# A nanobody interface on a helical face of a Snf7 family protein

The target was a Snf7 family protein from flowering plants (Mesangiospermae), possibly a single domain of the full protein. The site lay on two helical stretches, where leucines and a tyrosine were bordered by polar and charged side chains.

Target sequence: MGNTEKLLNQIMELKFTSKSLQRQARKCNKDEKSEKLKVKKAIEKGNMDGARIYAENTIRKRTEQMNYLRLASRLDAVAARLDTQAKMFTINKSMSNIVNL

Starting nanobody (VHH) sequence: QVQLQESGGGLVQAGGSLRLSCAASGTLSRFQTMGWYRQAPGKERELVAGILRIGVTNYADSVKGRFTISRDNAKNTVYLQMNSLKPEDTAVYYCAVGREVGLFREEDFDYWGQGTQVTVSS

Structure prediction before any mutation:
Amino acid sequence: MGNTEKLLNQIMELKFTSKSLQRQARKCNKDEKSEKLKVKKAIEKGNMDGARIYAENTIRKRTEQMNYLRLASRLDAVAARLDTQAKMFTINKSMSNIVNL
Amino acid sequence: QVQLQESGGGLVQAGGSLRLSCAASGTLSRFQTMGWYRQAPGKERELVAGILRIGVTNYADSVKGRFTISRDNAKNTVYLQMNSLKPEDTAVYYCAVGREVGLFREEDFDYWGQGTQVTVSS
């Protein structure tokens, strides 16, 4: 089994997981917007206890979104470093063949 | 339908070690998120350790350096190596798995085991 194939598979898995986290972050953003609307409507109706609950939910969803995006960013950085290493390995192999001729 | 089989719990003296295992069966699902929670009598359930399919881990502060989580993706199995056990580690330990990538919160897990008792005596 080739080490290059294993490296390419690892890069693919990292990118897939990052996209999954970004999808989760978009769900959190959508939920946050929904909770913000509930805050507005509760205030308009004078329901200040309900407004406080919905505001707390808004903050929670924003924090969740940020946590998903932070992890996705770390995985993208790792994938980019591995992709660069894979390209450098191929370039060095090609240059070695030229030098030996 | 997913079934979780936990094993490796029991009674051990302080300073000892145990290894918990949990195998998921009954489906071909690829679980993205796996972890261990514990609950001592009179306490809320708490995260012990979690691991993503790609190998990203998270540990409770109380177990860092003593516990190691690992997984075998081919077997749909998660492990918890528990070293330097203390009486305060005494709890029922639950394995949990989730289909989507999560951050190891209780709501990030879709399936939970029945729990295994770990008792650490002084």
């Amino acid at each position: 089994m080739g080490n290059t194939e294993k490296l390419l598979n690892q890069i693919m898995e990292l990118k897939f997981t990052s996209k999954s986290l970004q999808r989760q972050a978009r769900k959190c953003n959508k939920d946050e917007k929904s909770e913000k609307l509930k805050v507005k409507k509760a205030i308009e109706k004078g329901n200040m206890d309900g407004a406080r609950i919905y505001a707390e939910n808004t903050i929670r969803k924003r924090t969740e979104q940020m946590n998903y995006l932070r992890l996705a960013s770390r995985l993208d950085a790792v994938a980019a470093r591995l992709d660069t290493q894979a390209k450098m390995f191929t370039i060095n192999k090609s240059m070695s063949n030229i030098v030996n001729l | 339908q997913v079934q979780l089989q936990e094993s490796g719990g029991g009674l051990v003296q302080a300073g000892g070690s145990l290894r918990l295992s949990c195998a998921a069966s009954g489906t071909l699902s690829r679980f993205q998120t796996m972890g261990w929670y514990r609950q001592a009598p009179g306490k809320e359930r708490e995260l012990v350790a979690g691991i993503l399919r790609i190998g990203v881990t998270n540990y409770a502060d109380s177990v860092k350096g003593r516990f190691t989580i690992s997984r075998d993706n081919a077997k749909n199995t998660v492990y918890l190596q528990m070293n330097s056990l203390k009486p305060e580690d005494t709890a029922v330990y639950y394995c949990a798995v989730g289909r989507e990538v999560g951050l190891f919160r209780e709501e990030d897990f879709d399936y939970w085991g029945q729990g295994t008792q770990v008792t650490v005596s002084s």

All structures and binding outcomes described here were predicted rather than measured. Residues are numbered sequentially along each chain, not by an antibody scheme. Every substitution was made in the nanobody, and each mutant was compared with its parent, the best design up to that point.

In the starting model, Ile54 of CDR2 rested on target Glu13, Thr17 and Leu75. In CDR3, Val101 lay against target Thr17, Ser20 and Leu21, and both its backbone and Glu100 hydrogen-bonded to target Gln24. Leu103 covered target Asn67 and Tyr68. Arg105 formed a salt bridge with target Glu64 and a hydrogen bond to target Tyr68, while Glu107 placed a like charge near the same glutamate.

## CDR3 and CDR2 around target Tyr68 and Thr17

Computed against the starting design, Leu103Ile was negative for binding. The CDR3 leucine had lain on target Asn67 and Tyr68, whereas the mutant could not be placed reliably. The two isomers are similarly hydrophobic, which suggested that shape mattered in this parent, but there were no new contacts to explain how. Leucine was retained.

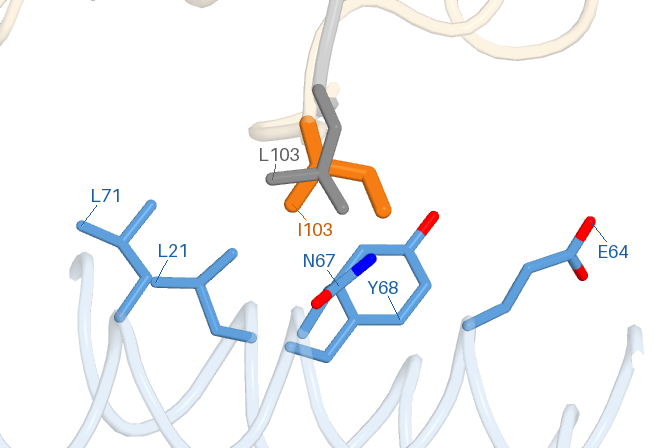
Leu103Ile, with the old side chain in gray, the new one in orange and target Leu21, Glu64, Asn67, Tyr68 and Leu71 in blue. Dashes in these pictures mark polar contacts in a single prediction; a bond that most other predictions lack is treated as absent in the text.

As a result of Ile54Asn/Gly102Tyr, much predicted affinity was lost. Asparagine put a polar amide where isoleucine had met target Glu13, Thr17 and Leu75, and tyrosine added a large ring where the CDR3 glycine had only grazed target Tyr68. No dependable complex emerged. Either lost nonpolar contact or crowding could have been responsible, and the pair was discarded.

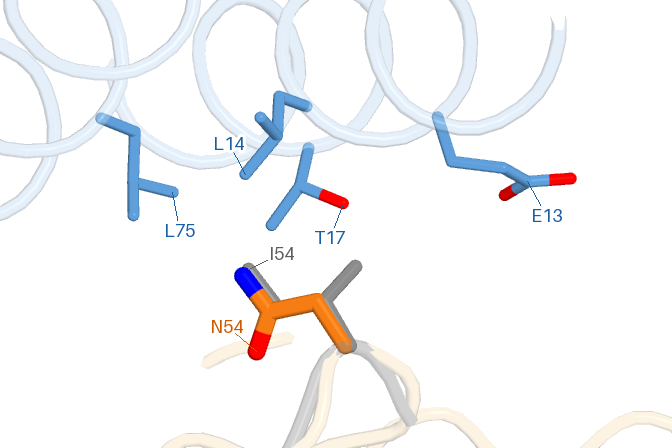
Ile54Asn near target Glu13, Leu14, Thr17 and Leu75, with the mutant laid onto the parent's pose.

Gly102Ser appeared to improve modelled binding. Like glycine, serine made only glancing contact with target Tyr68, so its own contacts did not explain the gain. Elsewhere, Arg105 lay less closely against target Glu64, and Glu107 was no longer near that residue. A small side chain may have adjusted the loop and eased the repulsion between the glutamates. This mutant became the parent.

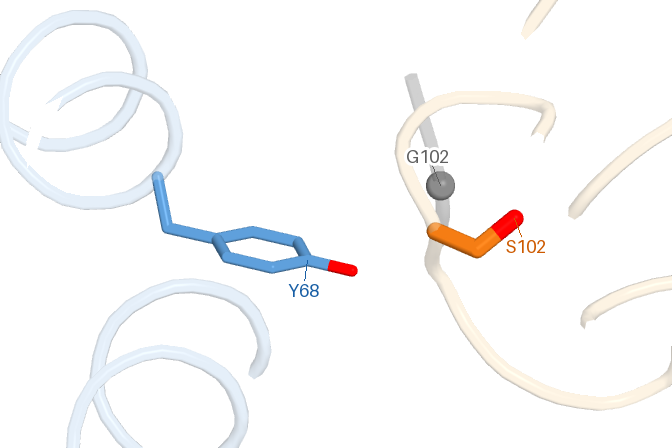
Gly102Ser beside target Tyr68.

Relative to the new parent, Ser102Pro/Leu103Asn was computed to be strongly negative for binding. The light touch of Ser102 on target Tyr68 and the fit of Leu103 against target Asn67 and Tyr68 gave way to an uncertain placement. Proline restricts the backbone and asparagine removes hydrophobic surface, but their effects could not be separated. Neither was kept.

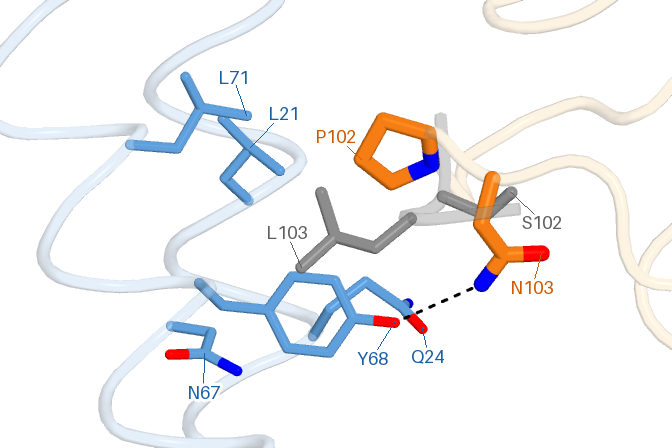
Ser102Pro/Leu103Asn with target Leu21, Gln24, Asn67, Tyr68 and Leu71.

## The surface from target Thr17 to Lys27 and its neighbors

With Glu100Lys, predicted affinity toward the target was lost. In the parent, this CDR3 glutamate hydrogen-bonded to target Gln24 and formed a salt bridge with target Lys27. Lysine found no stable partner, plausibly because a positive charge was ill suited to the vicinity of another lysine. A new contact between Ile54 and target Leu14 did not compensate, and glutamate was retained.

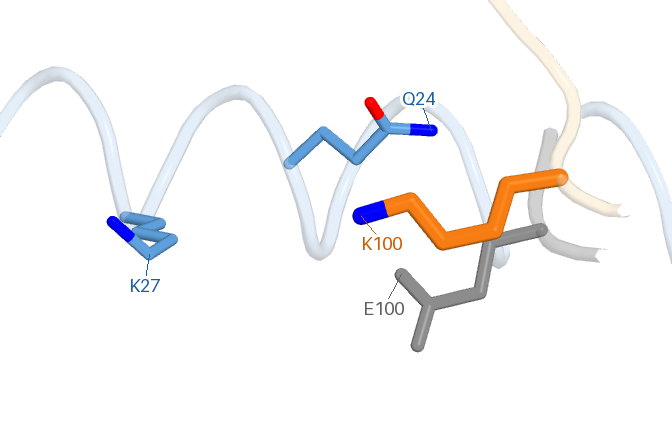
Glu100Lys beside target Gln24 and Lys27.

Leu52Gln/Val101His appeared to impair modelled binding severely. Leu52 of CDR2 had brushed target Thr17 and Leu71, while Val101 had sat among target Thr17, Ser20 and Leu21 with its backbone bonded to target Gln24. The mutant had no well-defined binding position. Both substitutions brought polar groups toward leucine surfaces, and histidine may also have been too bulky. The parent was unchanged.

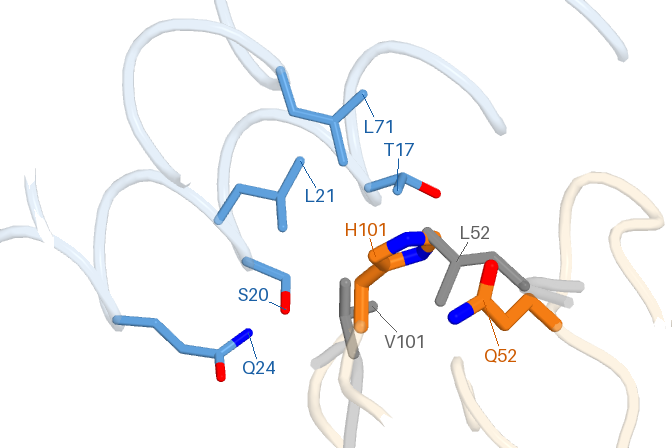
Leu52Gln/Val101His with target Thr17, Ser20, Leu21, Gln24 and Leu71.

The computed effect of Leu52Ile/Asp108Tyr on binding was negative. Both original residues had made only marginal contact, Leu52 with target Thr17 and Leu71, and Asp108 of CDR3 with target Tyr68. The mutant could not be positioned with confidence, and such slight starting contacts did not account for the decline. Both substitutions were dropped.

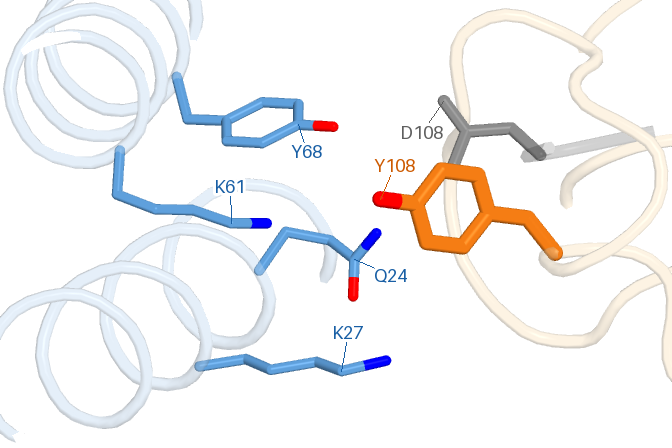
Asp108Tyr with target Gln24, Lys27, Lys61 and Tyr68.

As a result of Ile54Val/Val101Pro, predicted affinity was gained. Val54 kept the contacts with target Glu13, Thr17 and Leu75 and added target Leu14. Pro101 occupied the same seat on target Thr17, Ser20 and Leu21 and preserved the backbone hydrogen bond to target Gln24. Glu100 exchanged its own bond to that glutamine for a hydrogen bond to target Ser20 and a salt bridge with target Arg23.

Both replacements were compact and nonpolar, and proline may have stiffened the loop in a suitable shape, although neither could be credited alone. Both were carried forward with Ser102.

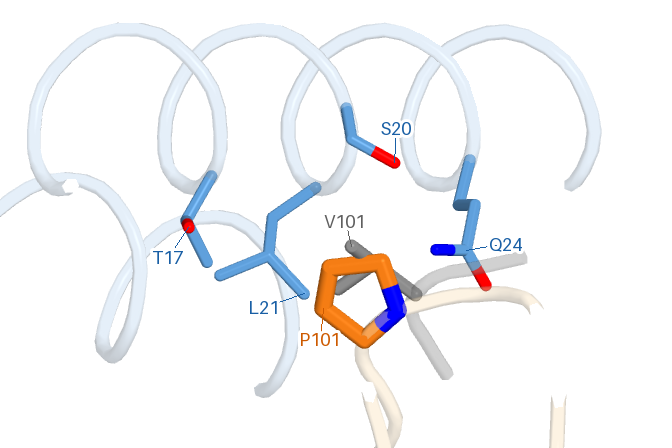
Val101Pro against target Thr17, Ser20, Leu21 and Gln24.

## The target Glu64 region and the rim of the interface

Leu103His/Arg105Lys appeared to impair predicted binding greatly. His103 still lay on target Asn67 and Tyr68 and added a hydrogen bond to the backbone of that asparagine. Lys105 kept the salt bridge with target Glu64 but lacked arginine's close packing against it. Polar bonds thus seemed insufficient, and the cost may have come from reduced hydrophobicity at position 103, loss of the broad guanidinium group at 105, or both. The mutant was set aside.

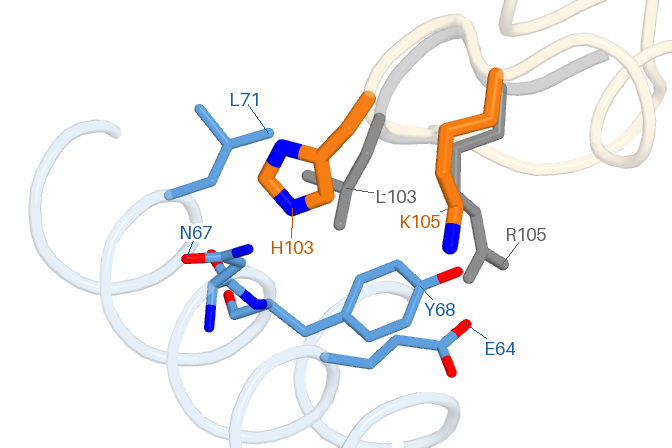
Leu103His/Arg105Lys with target Glu64, Asn67, Tyr68 and Leu71.

Computed against the parent, Asp108Pro was negative for binding. Aspartate had skimmed target Tyr68, and proline made no persistent contact, but changes spread across the interface. Pro101 lost target Thr17 and came to lean on target Gln24 without its backbone hydrogen bond, and Glu100 lost its bond to target Ser20. Gln32 gained a hydrogen bond to target Thr17, and Phe104 reached target Asn67. A backbone constraint at position 108 may have displaced CDR3, and aspartate was retained.

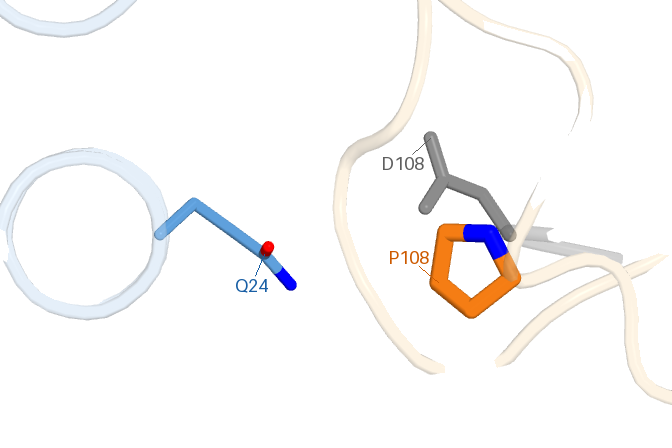
Asp108Pro and target Gln24, with the parent nanobody laid onto the mutant's pose.

Predicted affinity fell as a result of Val56Tyr/Arg105Tyr. Val56 of CDR2 had only approached target Leu71 and Leu75, whereas Tyr56 settled on the former. Tyr105 lay against target Glu64 and Tyr68 and hydrogen-bonded to target Asn67, but could not form arginine's salt bridge. Elsewhere, Leu103 reached target Leu71, Glu107 paired with target Lys61 and Asp108 bonded to target Tyr68, while Glu100 lost its bond to target Ser20. The lost charge pair at position 105 may have outweighed the additions, though Tyr56 could also have contributed. Neither tyrosine was kept.

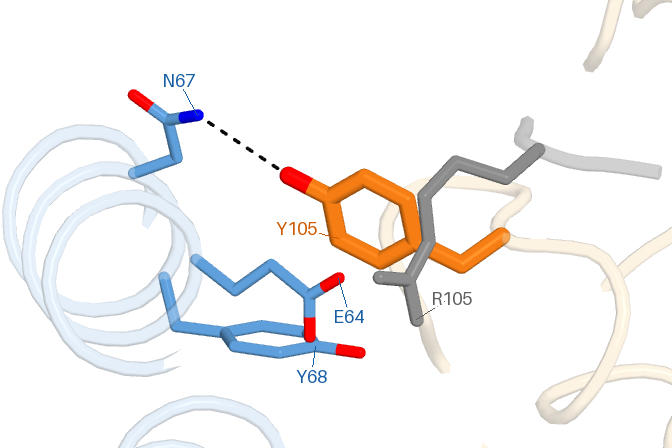
Arg105Tyr beside target Glu64, Asn67 and Tyr68.

Arg30Asn/Arg105Tyr appeared to weaken modelled binding sharply. In the parent, Arg30 of CDR1 formed a salt bridge with target Glu13, as Arg105 did with target Glu64. With both arginines replaced by neutral residues, no reliable complex was obtained. This was consistent with a need to complement the acidic borders of the site, and the parent stood.

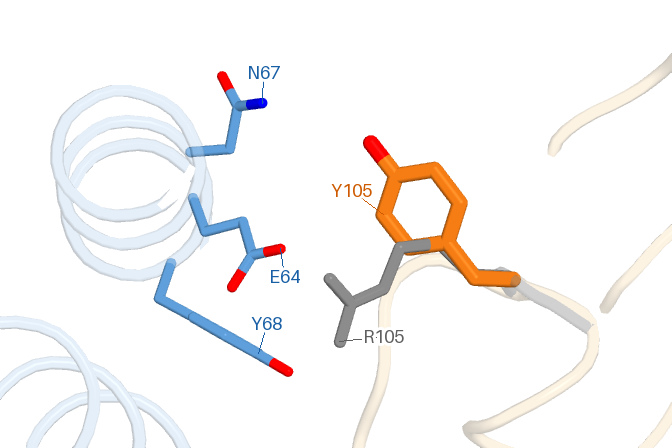
Arg105Tyr near target Glu64, Asn67 and Tyr68, with the mutant superimposed on the parent's pose.

Compared with the parent, Gln32Val was computed to be negative for binding. The CDR1 glutamine had lightly touched target Phe16 and Thr17, and the shorter valine held no lasting contact. Val54 also lost target Thr17, and Glu100 lost its salt bridge with target Arg23. The effect may therefore have been indirect, through the seating of neighboring loops. Glutamine was retained.

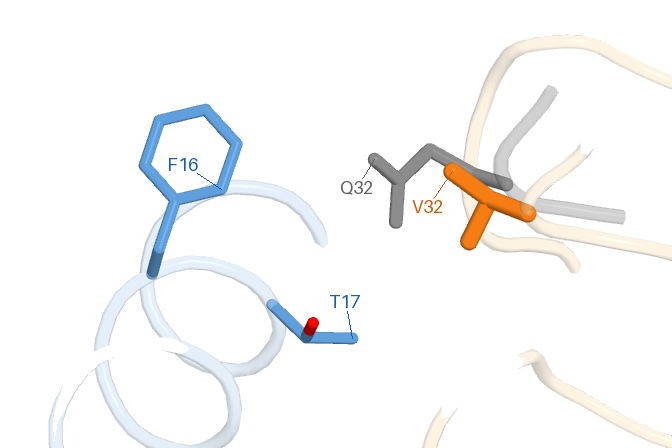
Gln32Val beside target Phe16 and Thr17.

## CDR2 and CDR3 across the two helices

As a result of Val54Leu/Leu103Val, predicted affinity dropped steeply. Val54 had fitted against target Glu13, Leu14, Thr17 and Leu75, and Leu103 against target Asn67 and Tyr68, but the mutant's placement was unresolved. Both positions stayed aliphatic, which suggested that size or shape mattered in at least one of them. The pair was discarded.

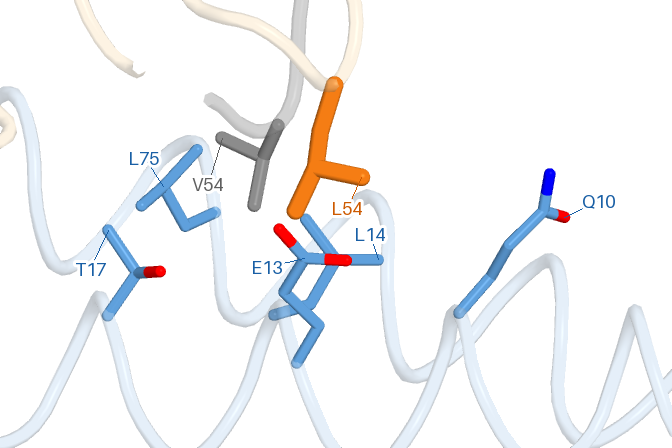
Val54Leu with target Gln10, Glu13, Leu14, Thr17 and Leu75.

Arg105Trp appeared to impair predicted binding severely. Arginine had both lain against target Glu64 and paired with its charge, whereas tryptophan scarcely reached it. This single substitution isolated position 105 and suggested that a large neutral ring was a poor replacement for a flexible cation beside the carboxylate. Arginine was retained.

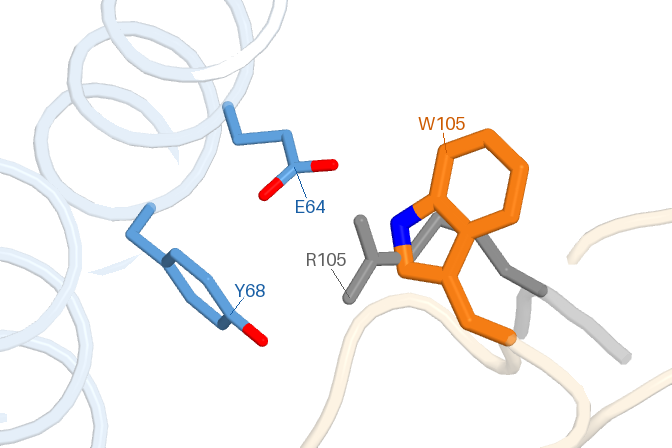
Arg105Trp beside target Glu64 and Tyr68.

The computed effect of Leu52Phe/Pro101Gly on binding was strongly negative. Where Leu52 had only grazed target Leu71, Phe52 covered target Thr17, Leu71 and Leu75. Gly101, however, gave up proline's contacts with target Thr17, Ser20 and Leu21, and its backbone bonded to target Ser20 instead of Gln24. Target Thr17 also gained a hydrogen bond from nanobody Gln32 and lost contact with nanobody Val54. An emptied seat and a looser loop at position 101 offered the likeliest explanation, although glycine was not tested alone. The parent was unchanged.

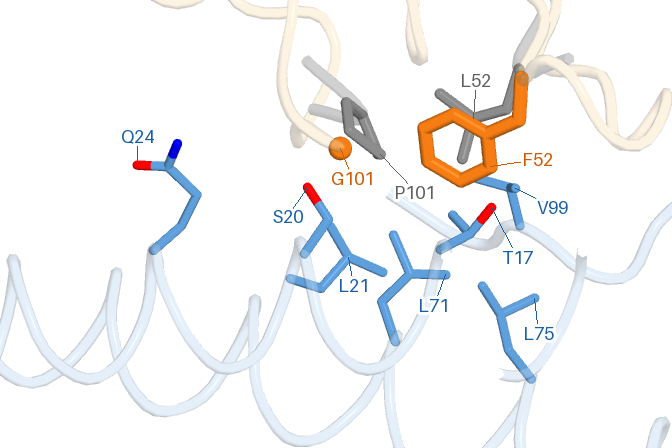
Leu52Phe/Pro101Gly with target Thr17, Ser20, Leu21, Gln24, Leu71 and Leu75.

As a result of Leu52Phe/Leu103Ile, a large gain in affinity was predicted. Phe52 replaced leucine's marginal contact with a broad one across target Thr17, Leu21, Leu71 and Leu75. Ile103 kept target Asn67 and Tyr68 and extended to target Glu64 and Leu71. Val56 settled on target Leu75, Phe104 met target Leu71, and the Thr57 backbone hydrogen-bonded to target Arg74. Meanwhile, Val54 lost target Thr17, and Glu100 lost its links to target Ser20 and Arg23.

Fuller burial of the leucines on both helices probably outweighed those losses. Each substitution had appeared earlier in a less favorable mutant, Ile103 alone in the starting design and Phe52 alongside Gly101, so their value seemed to depend on the surrounding residues, and neither could take sole credit. Both were kept.

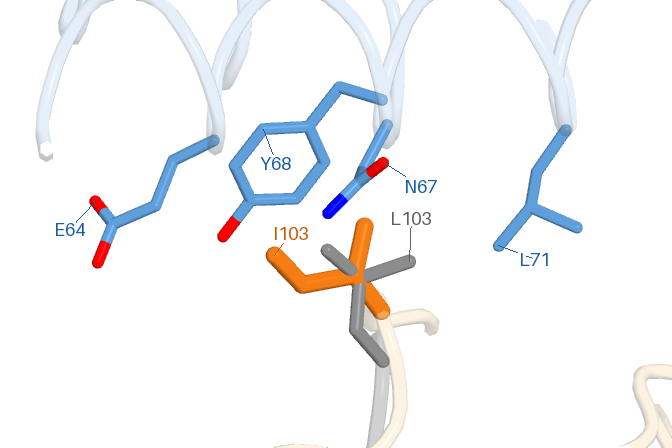
Leu103Ile against target Glu64, Asn67, Tyr68 and Leu71.

## The interface as a whole

The best design overall was the Leu52Phe/Ile54Val/Val101Pro/Gly102Ser/Leu103Ile mutant. Its interface was modelled with confidence, and it was predicted to bind far better than the starting nanobody.

Final sequence: QVQLQESGGGLVQAGGSLRLSCAASGTLSRFQTMGWYRQAPGKERELVAGIFRVGVTNYADSVKGRFTISRDNAKNTVYLQMNSLKPEDTAVYYCAVGREPSIFREEDFDYWGQGTQVTVSS

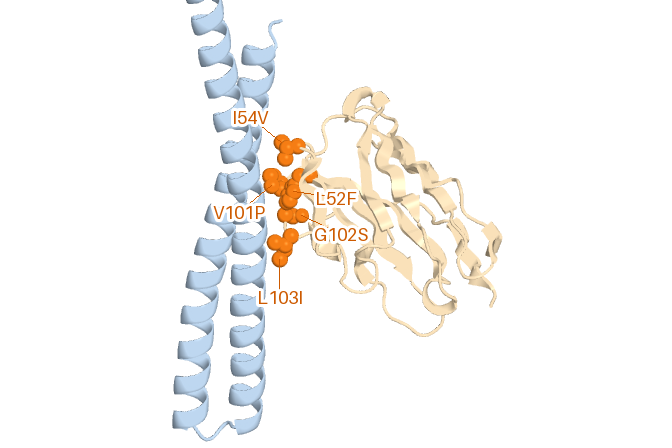
The final complex, with the target in pale blue, the nanobody in pale orange and side chains that differ from the start as orange spheres.

The predictions favored a closely fitted nonpolar center over target Leu21, Leu71 and Leu75. In the best combination, an aromatic ring at nanobody position 52 spanned the helices, a compact valine at 54 met target Glu13 and Leu14, and isoleucine at 103 lay along target Asn67, Tyr68 and Leu71. Proline at 101 filled the seat by target Thr17, Ser20 and Leu21 while its backbone bonded to target Gln24, and serine was preferred to glycine at 102.

At the borders, the predictions favored positive charge opposite the target's glutamates, supplied in the final model by Arg105 at target Glu64 and Arg53 at target Glu13. They disfavored tryptophan at nanobody position 105, lysine at 100, valine at 32 and proline at 108, the last two despite little direct contact there. On the weaker evidence of paired substitutions, they also argued against polar residues at 52, 54, 101 and 103, glycine at 101, tyrosine or proline at 102, and lysine or tyrosine in place of Arg105.